# Designing a minibinder for a Yersinia head decoration protein

The target is a head decoration protein from Yersinia, or possibly one domain of it: MSLQKYGKTGQSPLGQNDIVAYAADHIFCQKLVTMPLTATTYAGTCIDATSGAAATSASTKVYVVLEDYPAGTSQTLRVANPFGVVLREAVLQAADAAGLTKAKTLLIEYGFRIQ

Its site combines loops, strands and the end of a helix. The starting design is a helical minibinder of 67 residues: SEEEAFFREFRRRYPEVVRQLARMFLRRGSPEEFRELLFDAFEQYFTRRQLEILFRELIRWVRENLQ

Predicted starting complex, target first:
Amino acid sequence: MSLQKYGKTGQSPLGQNDIVAYAADHIFCQKLVTMPLTATTYAGTCIDATSGAAATSASTKVYVVLEDYPAGTSQTLRVANPFGVVLREAVLQAADAAGLTKAKTLLIEYGFRIQ
Amino acid sequence: SEEEAFFREFRRRYPEVVRQLARMFLRRGSPEEFRELLFDAFEQYFTRRQLEILFRELIRWVRENLQ
Repeated sequence: MSLQKYGKTGQSPLGQNDIVAYAADHIFCQKLVTMPLTATTYAGTCIDATSGAAATSASTKVYVVLEDYPAGTSQTLRVANPFGVVLREAVLQAADAAGLTKAKTLLIEYGFRIQ
Repeated sequence: SEEEAFFREFRRRYPEVVRQLARMFLRRGSPEEFRELLFDAFEQYFTRRQLEILFRELIRWVRENLQ
């Protein structure tokens, strides 16, 4: 799937500034990871690094994606990096409420702040 | 040394990043857990040698200045 489909819904995809409220350094605030994605994944989603799906309460490692991506067996994702970064709580997503709570716990452990 | 100079320049250029790295190190139960987080976050930006220097010099700096 492409970013063009998001435009047809009348709303622009979220971008990094919608997710990252503050970054001490604009280069180190993000990194690239290559991993599978099991479904279309939208900016602000906390992705389980093992499964490639939105995080659940069973997840042990998560990334916050900074752009929209289609499903795929080998996707290169831009994700948030924790050093000097504050995330906007309101835009974070996971598989469900319990998954979102677990994802926030993990993100705080990595060194993110969440506003 | 060249290694101390690397960390000094890193600290000068990115003081807020260094403060957040220090906070992360102090929150961890072990240097090994911190090392994993540091390498995972910065492997795209620095060589392995630079990451080993950053890891060692940061811990030394924290122990001398924040403990």

The target's loops present Phe28 and Phe83, its strands carry Lys31, Leu32 and Arg113, and its helix supplies Glu109 and Tyr110. All structures here are predictions, and every effect comes from comparing computed interfaces, not from measurement. Each variant is made from and compared with the working design, the best so far.

## The edges of the site

What does Q44N, which shortens an amide side chain in binder helix 3, do? The variant ranks about the same and is not kept. Asn44 retains the hydrogen bond to the backbone of target Leu32 and still packs against that residue. It gives up the packing of Gln44 against target Lys31, apparently at little cost.

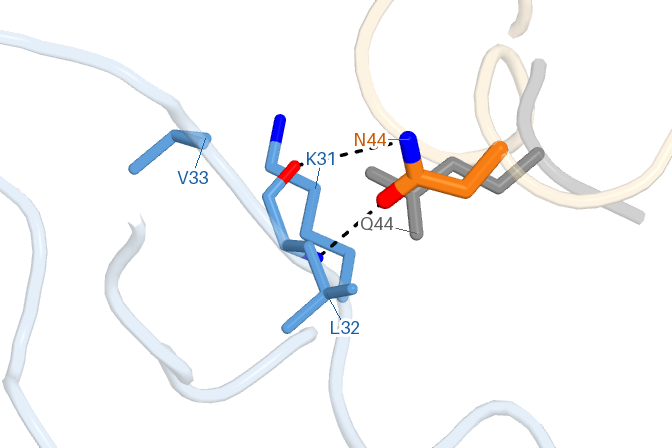
Q44N with the old side chain in gray, the new one in orange, and target Lys31, Leu32 and Val33 in blue. These views use one predicted model apiece and draw its polar contacts as dashes; some don't hold up in repeat predictions, and the text doesn't count them.

How do E16D, A41L, F42L and Q44D fare together? Predicted affinity is essentially unchanged, so the starting design stays. Leu41 adds packing against target Asn81 and Pro82, and Leu42 touches the same target phenylalanines as Phe42. However, Asp16 loses target Tyr22, and Asp44 keeps only its hydrogen bond to the backbone of target Leu32. Gains and losses may cancel.

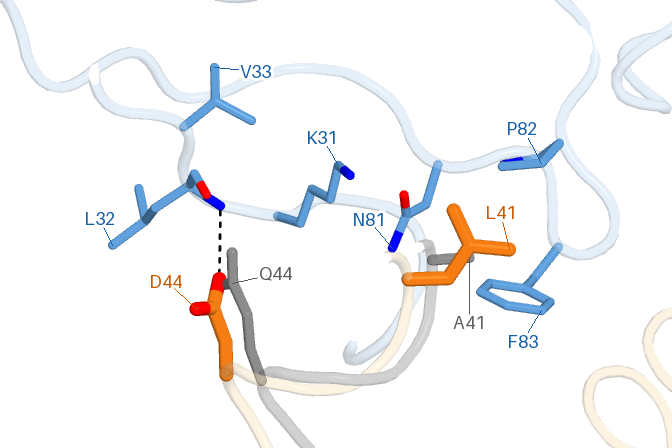
A41L and Q44D beside target Lys31, Leu32, Asn81, Pro82 and Phe83.

Does R27H, in binder helix 2, matter? It is expected to neither help nor hurt, and is set aside. The binder's Arg27 hydrogen-bonds to the backbone of target Ile108, whereas the shorter histidine makes no lasting contact. That bond seems dispensable in this design.

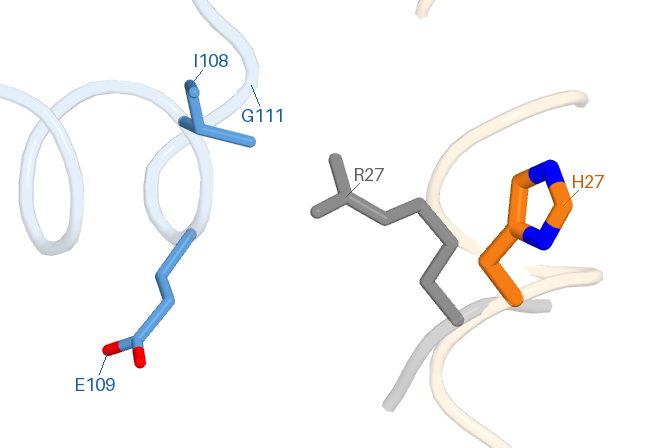
R27H near target Ile108, Glu109 and Gly111.

## Around target Lys31 and Phe83

What follows from D40Q and A41D, neighbours in helix 3? The pair is predicted to impair binding and is dropped. Asp40 forms salt bridges with target Lys31 and Lys61, and Ala41 rests against target Phe83. The variant cannot be placed reliably, so its contacts are unknown, but removing the lysines' partner and putting a charge against an aromatic ring are both plausible costs.

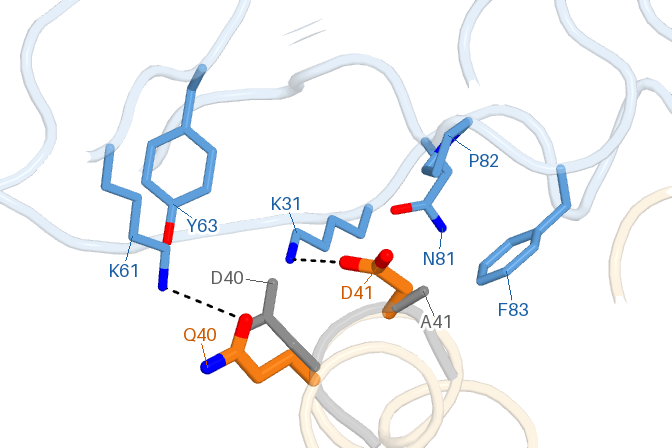
D40Q and A41D with target Lys31, Lys61, Asn81 and Phe83.

Where does a variant with Y14F, V17L, L38E and D40I rank? It ranks worse than the starting design, with no dependable bound arrangement. Beforehand, Tyr14 lies against target Asp25 and Phe28, while Val17 and Leu38 only graze the target. Isoleucine cannot replace the salt bridges of Asp40, and Glu38 puts a charge in a hydrophobic position, though any of the substitutions could contribute.

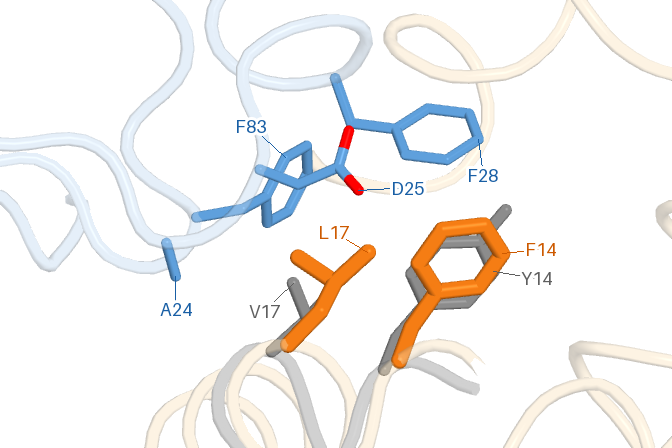
V17L and Y14F beside target Ala24, Asp25, Phe28 and Phe83.

What happens with L37Y and A41S, a turn apart on helix 3? Predicted affinity increases, and both enter the working design. Where Leu37 scarcely reaches the target, Tyr37 packs against target Phe83 and Tyr110 and hydrogen-bonds to the latter's backbone. Ser41 keeps the contacts of alanine, including the main-chain bond to target Asn81. Elsewhere, binder Gln20 gains bonds to the target backbone, while binder Arg28 loses its own. The larger ring probably fills spare room, but its effect is not separated from that of serine.

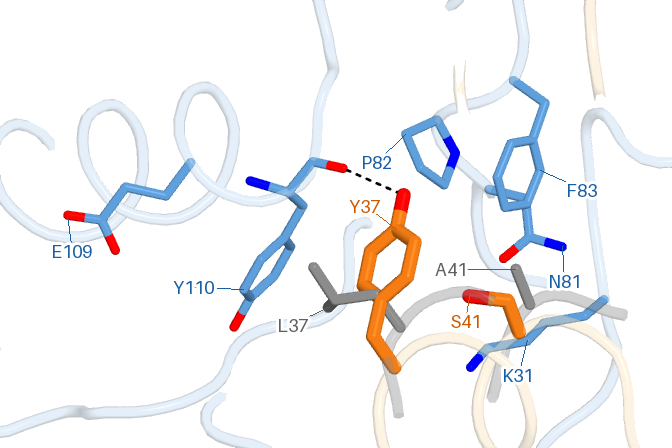
A41S and L37Y with target Asn81, Phe83, Glu109 and Tyr110.

How does this working design respond to V17W, Q20K, R28V and S41V? The variant ranks far worse, and its position on the target is uncertain. Val17, Gln20 and Ser41 all touch target Phe83, and Gln20 also bonds to the backbone of target Pro82, Gly84 and Gly111; binder Arg28 is marginal. Tryptophan and valine may crowd the ring, while Lys20 may be repelled by target Arg113.

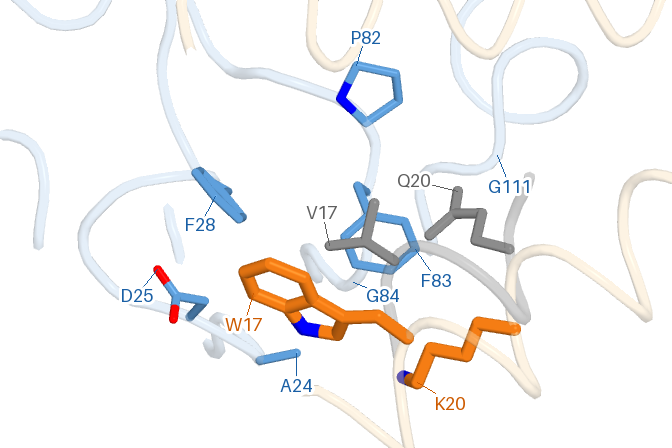
Q20K and V17W among target Asp25, Phe28, Pro82, Phe83, Gly84 and Gly111.

What is the effect of Y14W with Y37Q? They are expected to hurt, so both tyrosines stay. Gln37 preserves the contacts with target Tyr110 but loses target Phe83, which suggests that a hydrogen bond cannot stand in for the ring. Trp14 gains a bond to target Asp25 but leaves target Ile27, and binder Phe10 loses target Phe28. Either substitution could be responsible.

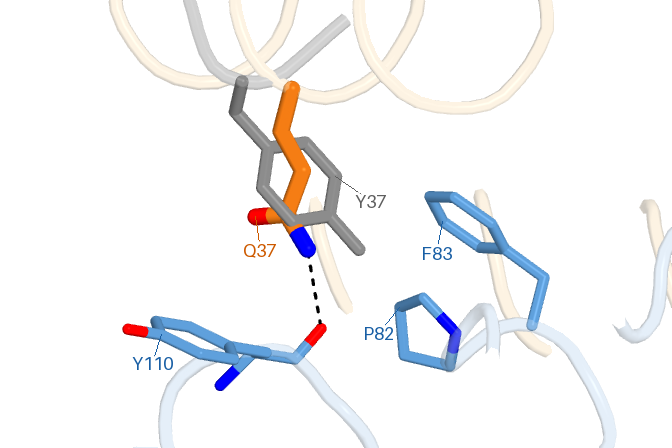
Y37Q beside target Pro82, Phe83 and Tyr110.

## The contact faces of binder helices 2 and 3

What do M24I, R27V, Q44I and Y45D do in combination? Predicted affinity decreases sharply, and no trustworthy complex emerges. In the working design, Met24 and Arg27 meet the end of the target helix, Gln44 lies along target Lys31 and Leu32, and Tyr45 covers target Ile27 and Phe28. Aspartate is a poor match for that hydrophobic patch, and the other replacements are beta-branched, which may weaken the binder's helices.

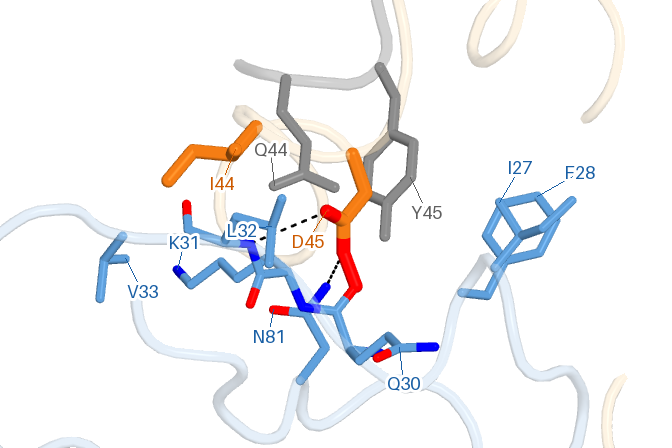
Y45D and Q44I with target Ile27, Phe28, Gln30, Lys31 and Leu32.

How do V17L and Q20M, both in helix 2, compare with the working design? They rank worse, leaving the binding geometry unresolved. Methionine cannot reproduce the hydrogen bonds from Gln20 to the target backbone. Leucine may also fit less well than Val17 against target Asp25 and Phe83.

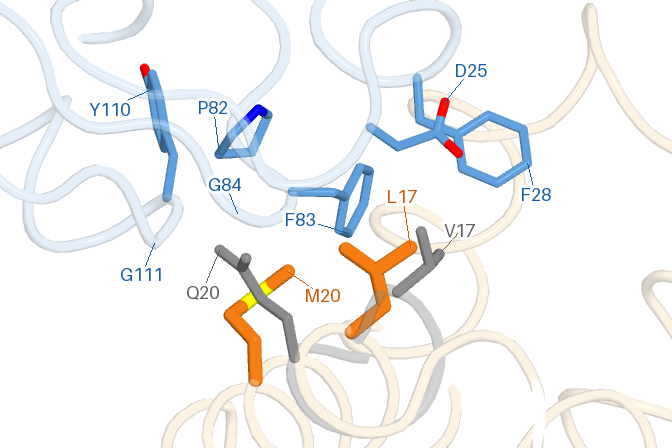
Q20M and V17L near target Asp25, Pro82, Phe83, Gly84 and Gly111.

What about E16F together with S41K? This variant is predicted to impair binding and is discarded. Glu16 originally touches target Ala24, and Ser41 sits against target Asn81 and Phe83. The new contacts cannot be read with confidence, but a long, positive side chain at 41 may be unwelcome near target Lys31. A cost from Phe16 is also possible.

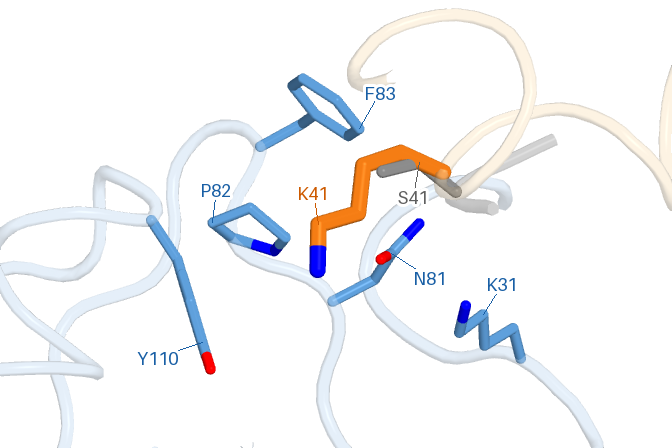
S41K beside target Lys31, Asn81, Pro82 and Phe83.

What does Q44N do now that Tyr37 and Ser41 are present? It is predicted to improve binding and joins the working design. Like Gln44, Asn44 packs against target Lys31 and Leu32 and bonds to the Leu32 backbone, and binder Tyr45 now reaches Lys31 too. The shorter side chain may let helix 3 settle closer. Since the same substitution is neutral in the starting design, its value appears to depend on its surroundings.

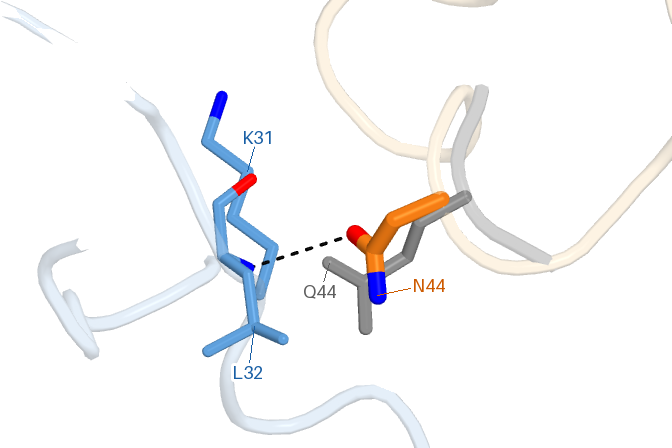
Q44N against target Lys31 and Leu32.

## Target Arg113 and the aromatic loops

How does the ranking respond to E3D, Q20E, S30D and Y45F? The variant ranks better, and all four substitutions are carried forward. Glu20 trades the backbone hydrogen bonds of glutamine for a salt bridge with target Arg113, while packing against target Phe83 and Gly84. Phe45 keeps the packing of tyrosine without its bonds to the backbone of target Ile27 and Gln30. Binder positions 3 and 30 have no stable target contact before or after. The salt bridge is a likely source of the gain, though it is not isolated here.

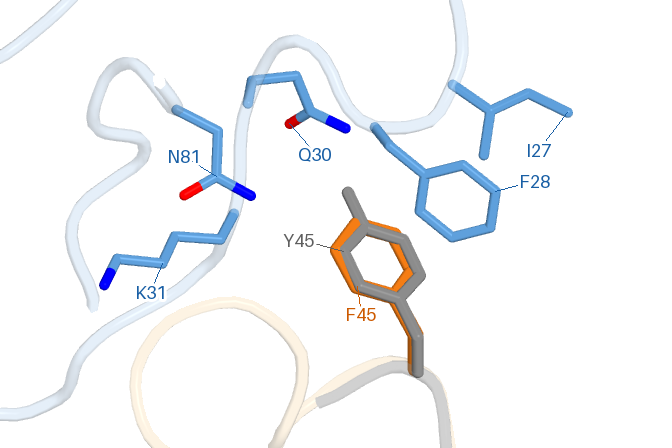
Y45F with target Ile27, Phe28, Gln30 and Lys31.

What results from pairing E20Q with S41L? Predicted affinity decreases greatly, and neither is kept. Gln20 recovers its bonds to the target backbone but forfeits the salt bridge. Leu41 gains packing against target Pro82 and Tyr110, while binder Tyr37 loses target Phe83 and binder Met24 loses target Tyr110. Leucine at 41 is tolerated in the earlier variant that has Leu37, so here it may compete with Tyr37 for space.

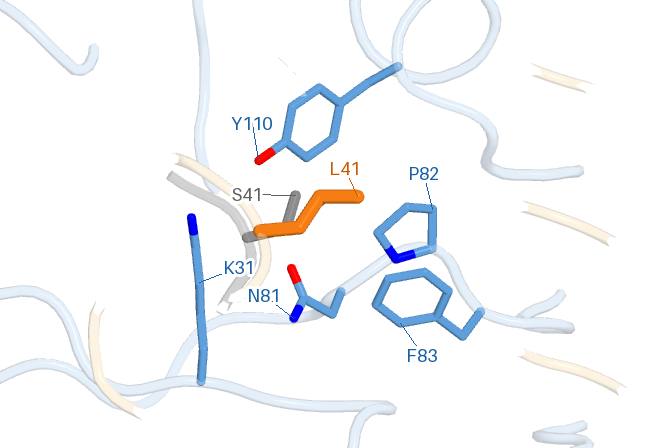
S41L among target Asn81, Pro82, Phe83 and Tyr110.

Does E20D alone, with the same charge on a shorter side chain, make a difference? It is expected to hurt, so Glu20 stays. Asp20 still touches target Phe83 and bonds to the backbone of target Gly84, but the salt bridge with target Arg113 is gone. This position seems to need reach as well as charge.

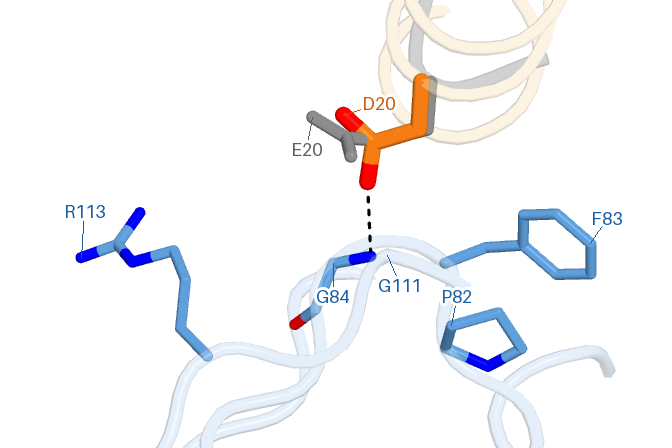
E20D near target Phe83, Gly84 and Arg113.

How do V17L, E20D, R27L and D40E fare as a set? They rank far worse than the working design. Asp20 again misses target Arg113, and neither it nor Leu17 packs against target Phe83. Leu27 loses the bonds that arginine makes to the backbone of target Ile108 and Glu109. Glu40 keeps the salt bridge with target Lys61, but loses the one with Lys31 and a hydrogen bond to target Tyr63. These losses probably add up.

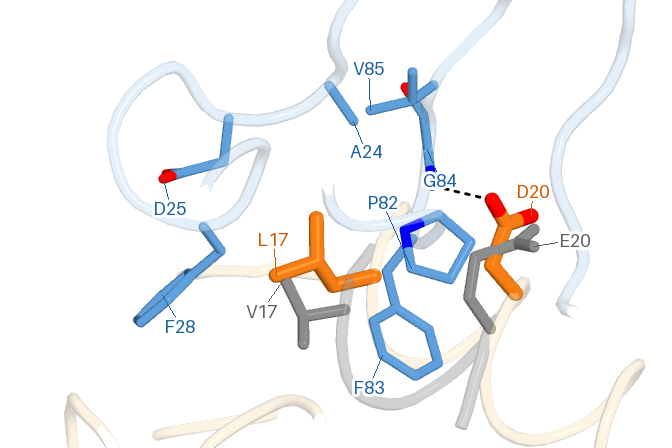
V17L and E20D beside target Ala24, Asp25, Phe28, Phe83 and Gly84.

What comes of R23Q, R27M, Y37M and F45L? They are predicted to impair binding severely, and the variant has no well-defined placement. The replaced arginines bond to the target backbone around the helix end, while Tyr37 and Phe45 lie against target Phe83 and Phe28, respectively. Methionine and leucine may cover those rings less well, but the individual costs cannot be separated.

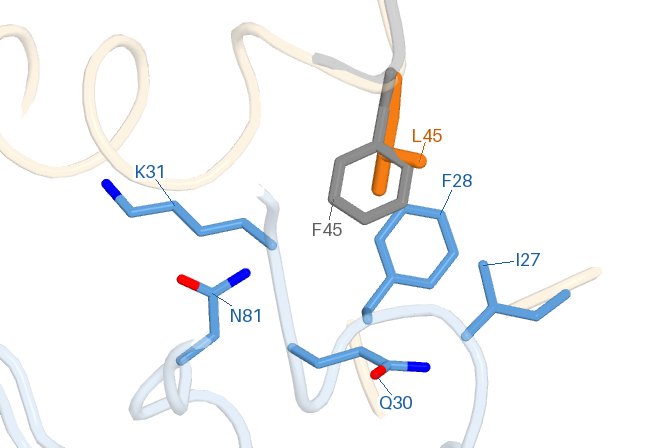
F45L with target Ile27, Phe28, Gln30 and Lys31.

## The whole interface

The best design overall carries E3D, Q20E, S30D, L37Y, A41S, Q44N and Y45F. It ranks far better than the starting design, and its interface is predicted with confidence.

Its sequence is: SEDEAFFREFRRRYPEVVRELARMFLRRGDPEEFREYLFDSFENFFTRRQLEILFRELIRWVRENLQ

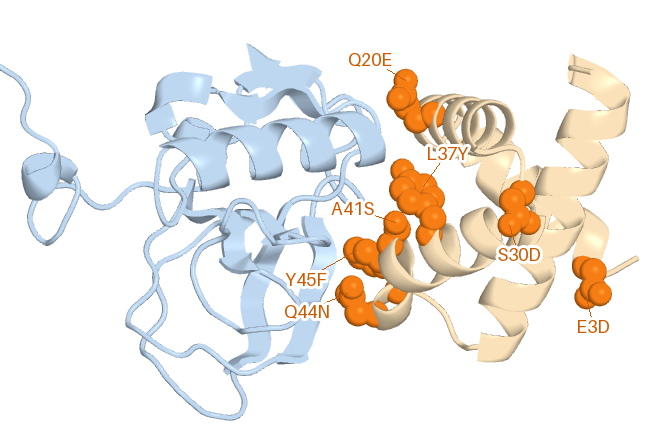
The final complex, with the target in pale blue, the binder in pale orange and side chains that differ from the start as orange spheres.

The predictions favor a binder that covers the target's aromatic residues. Binder Phe10, Tyr14, Phe42, Phe45 and Phe46 gather around target Phe28, while binder Val17, Leu21 and Tyr37 lie against target Phe83. Tyrosine suits position 37, where it also reaches target Tyr110, and is best accompanied by a small residue such as serine at 41. Position 45 appears to want a ring but can do without the hydroxyl.

Around this core, the predictions favor polar side chains of the appropriate length: glutamate at 20 to reach target Arg113, aspartate at 40 for target Lys31 and Lys61, and, with Tyr37 and Ser41 in place, asparagine at 44 beside target Leu32. They argue most directly against shortening Glu20. On the weaker evidence of combined substitutions, they also discourage enlarging Val17, replacing Asp40, removing the rings at 37 and 45, and giving position 41 a charge or, next to Tyr37, extra bulk.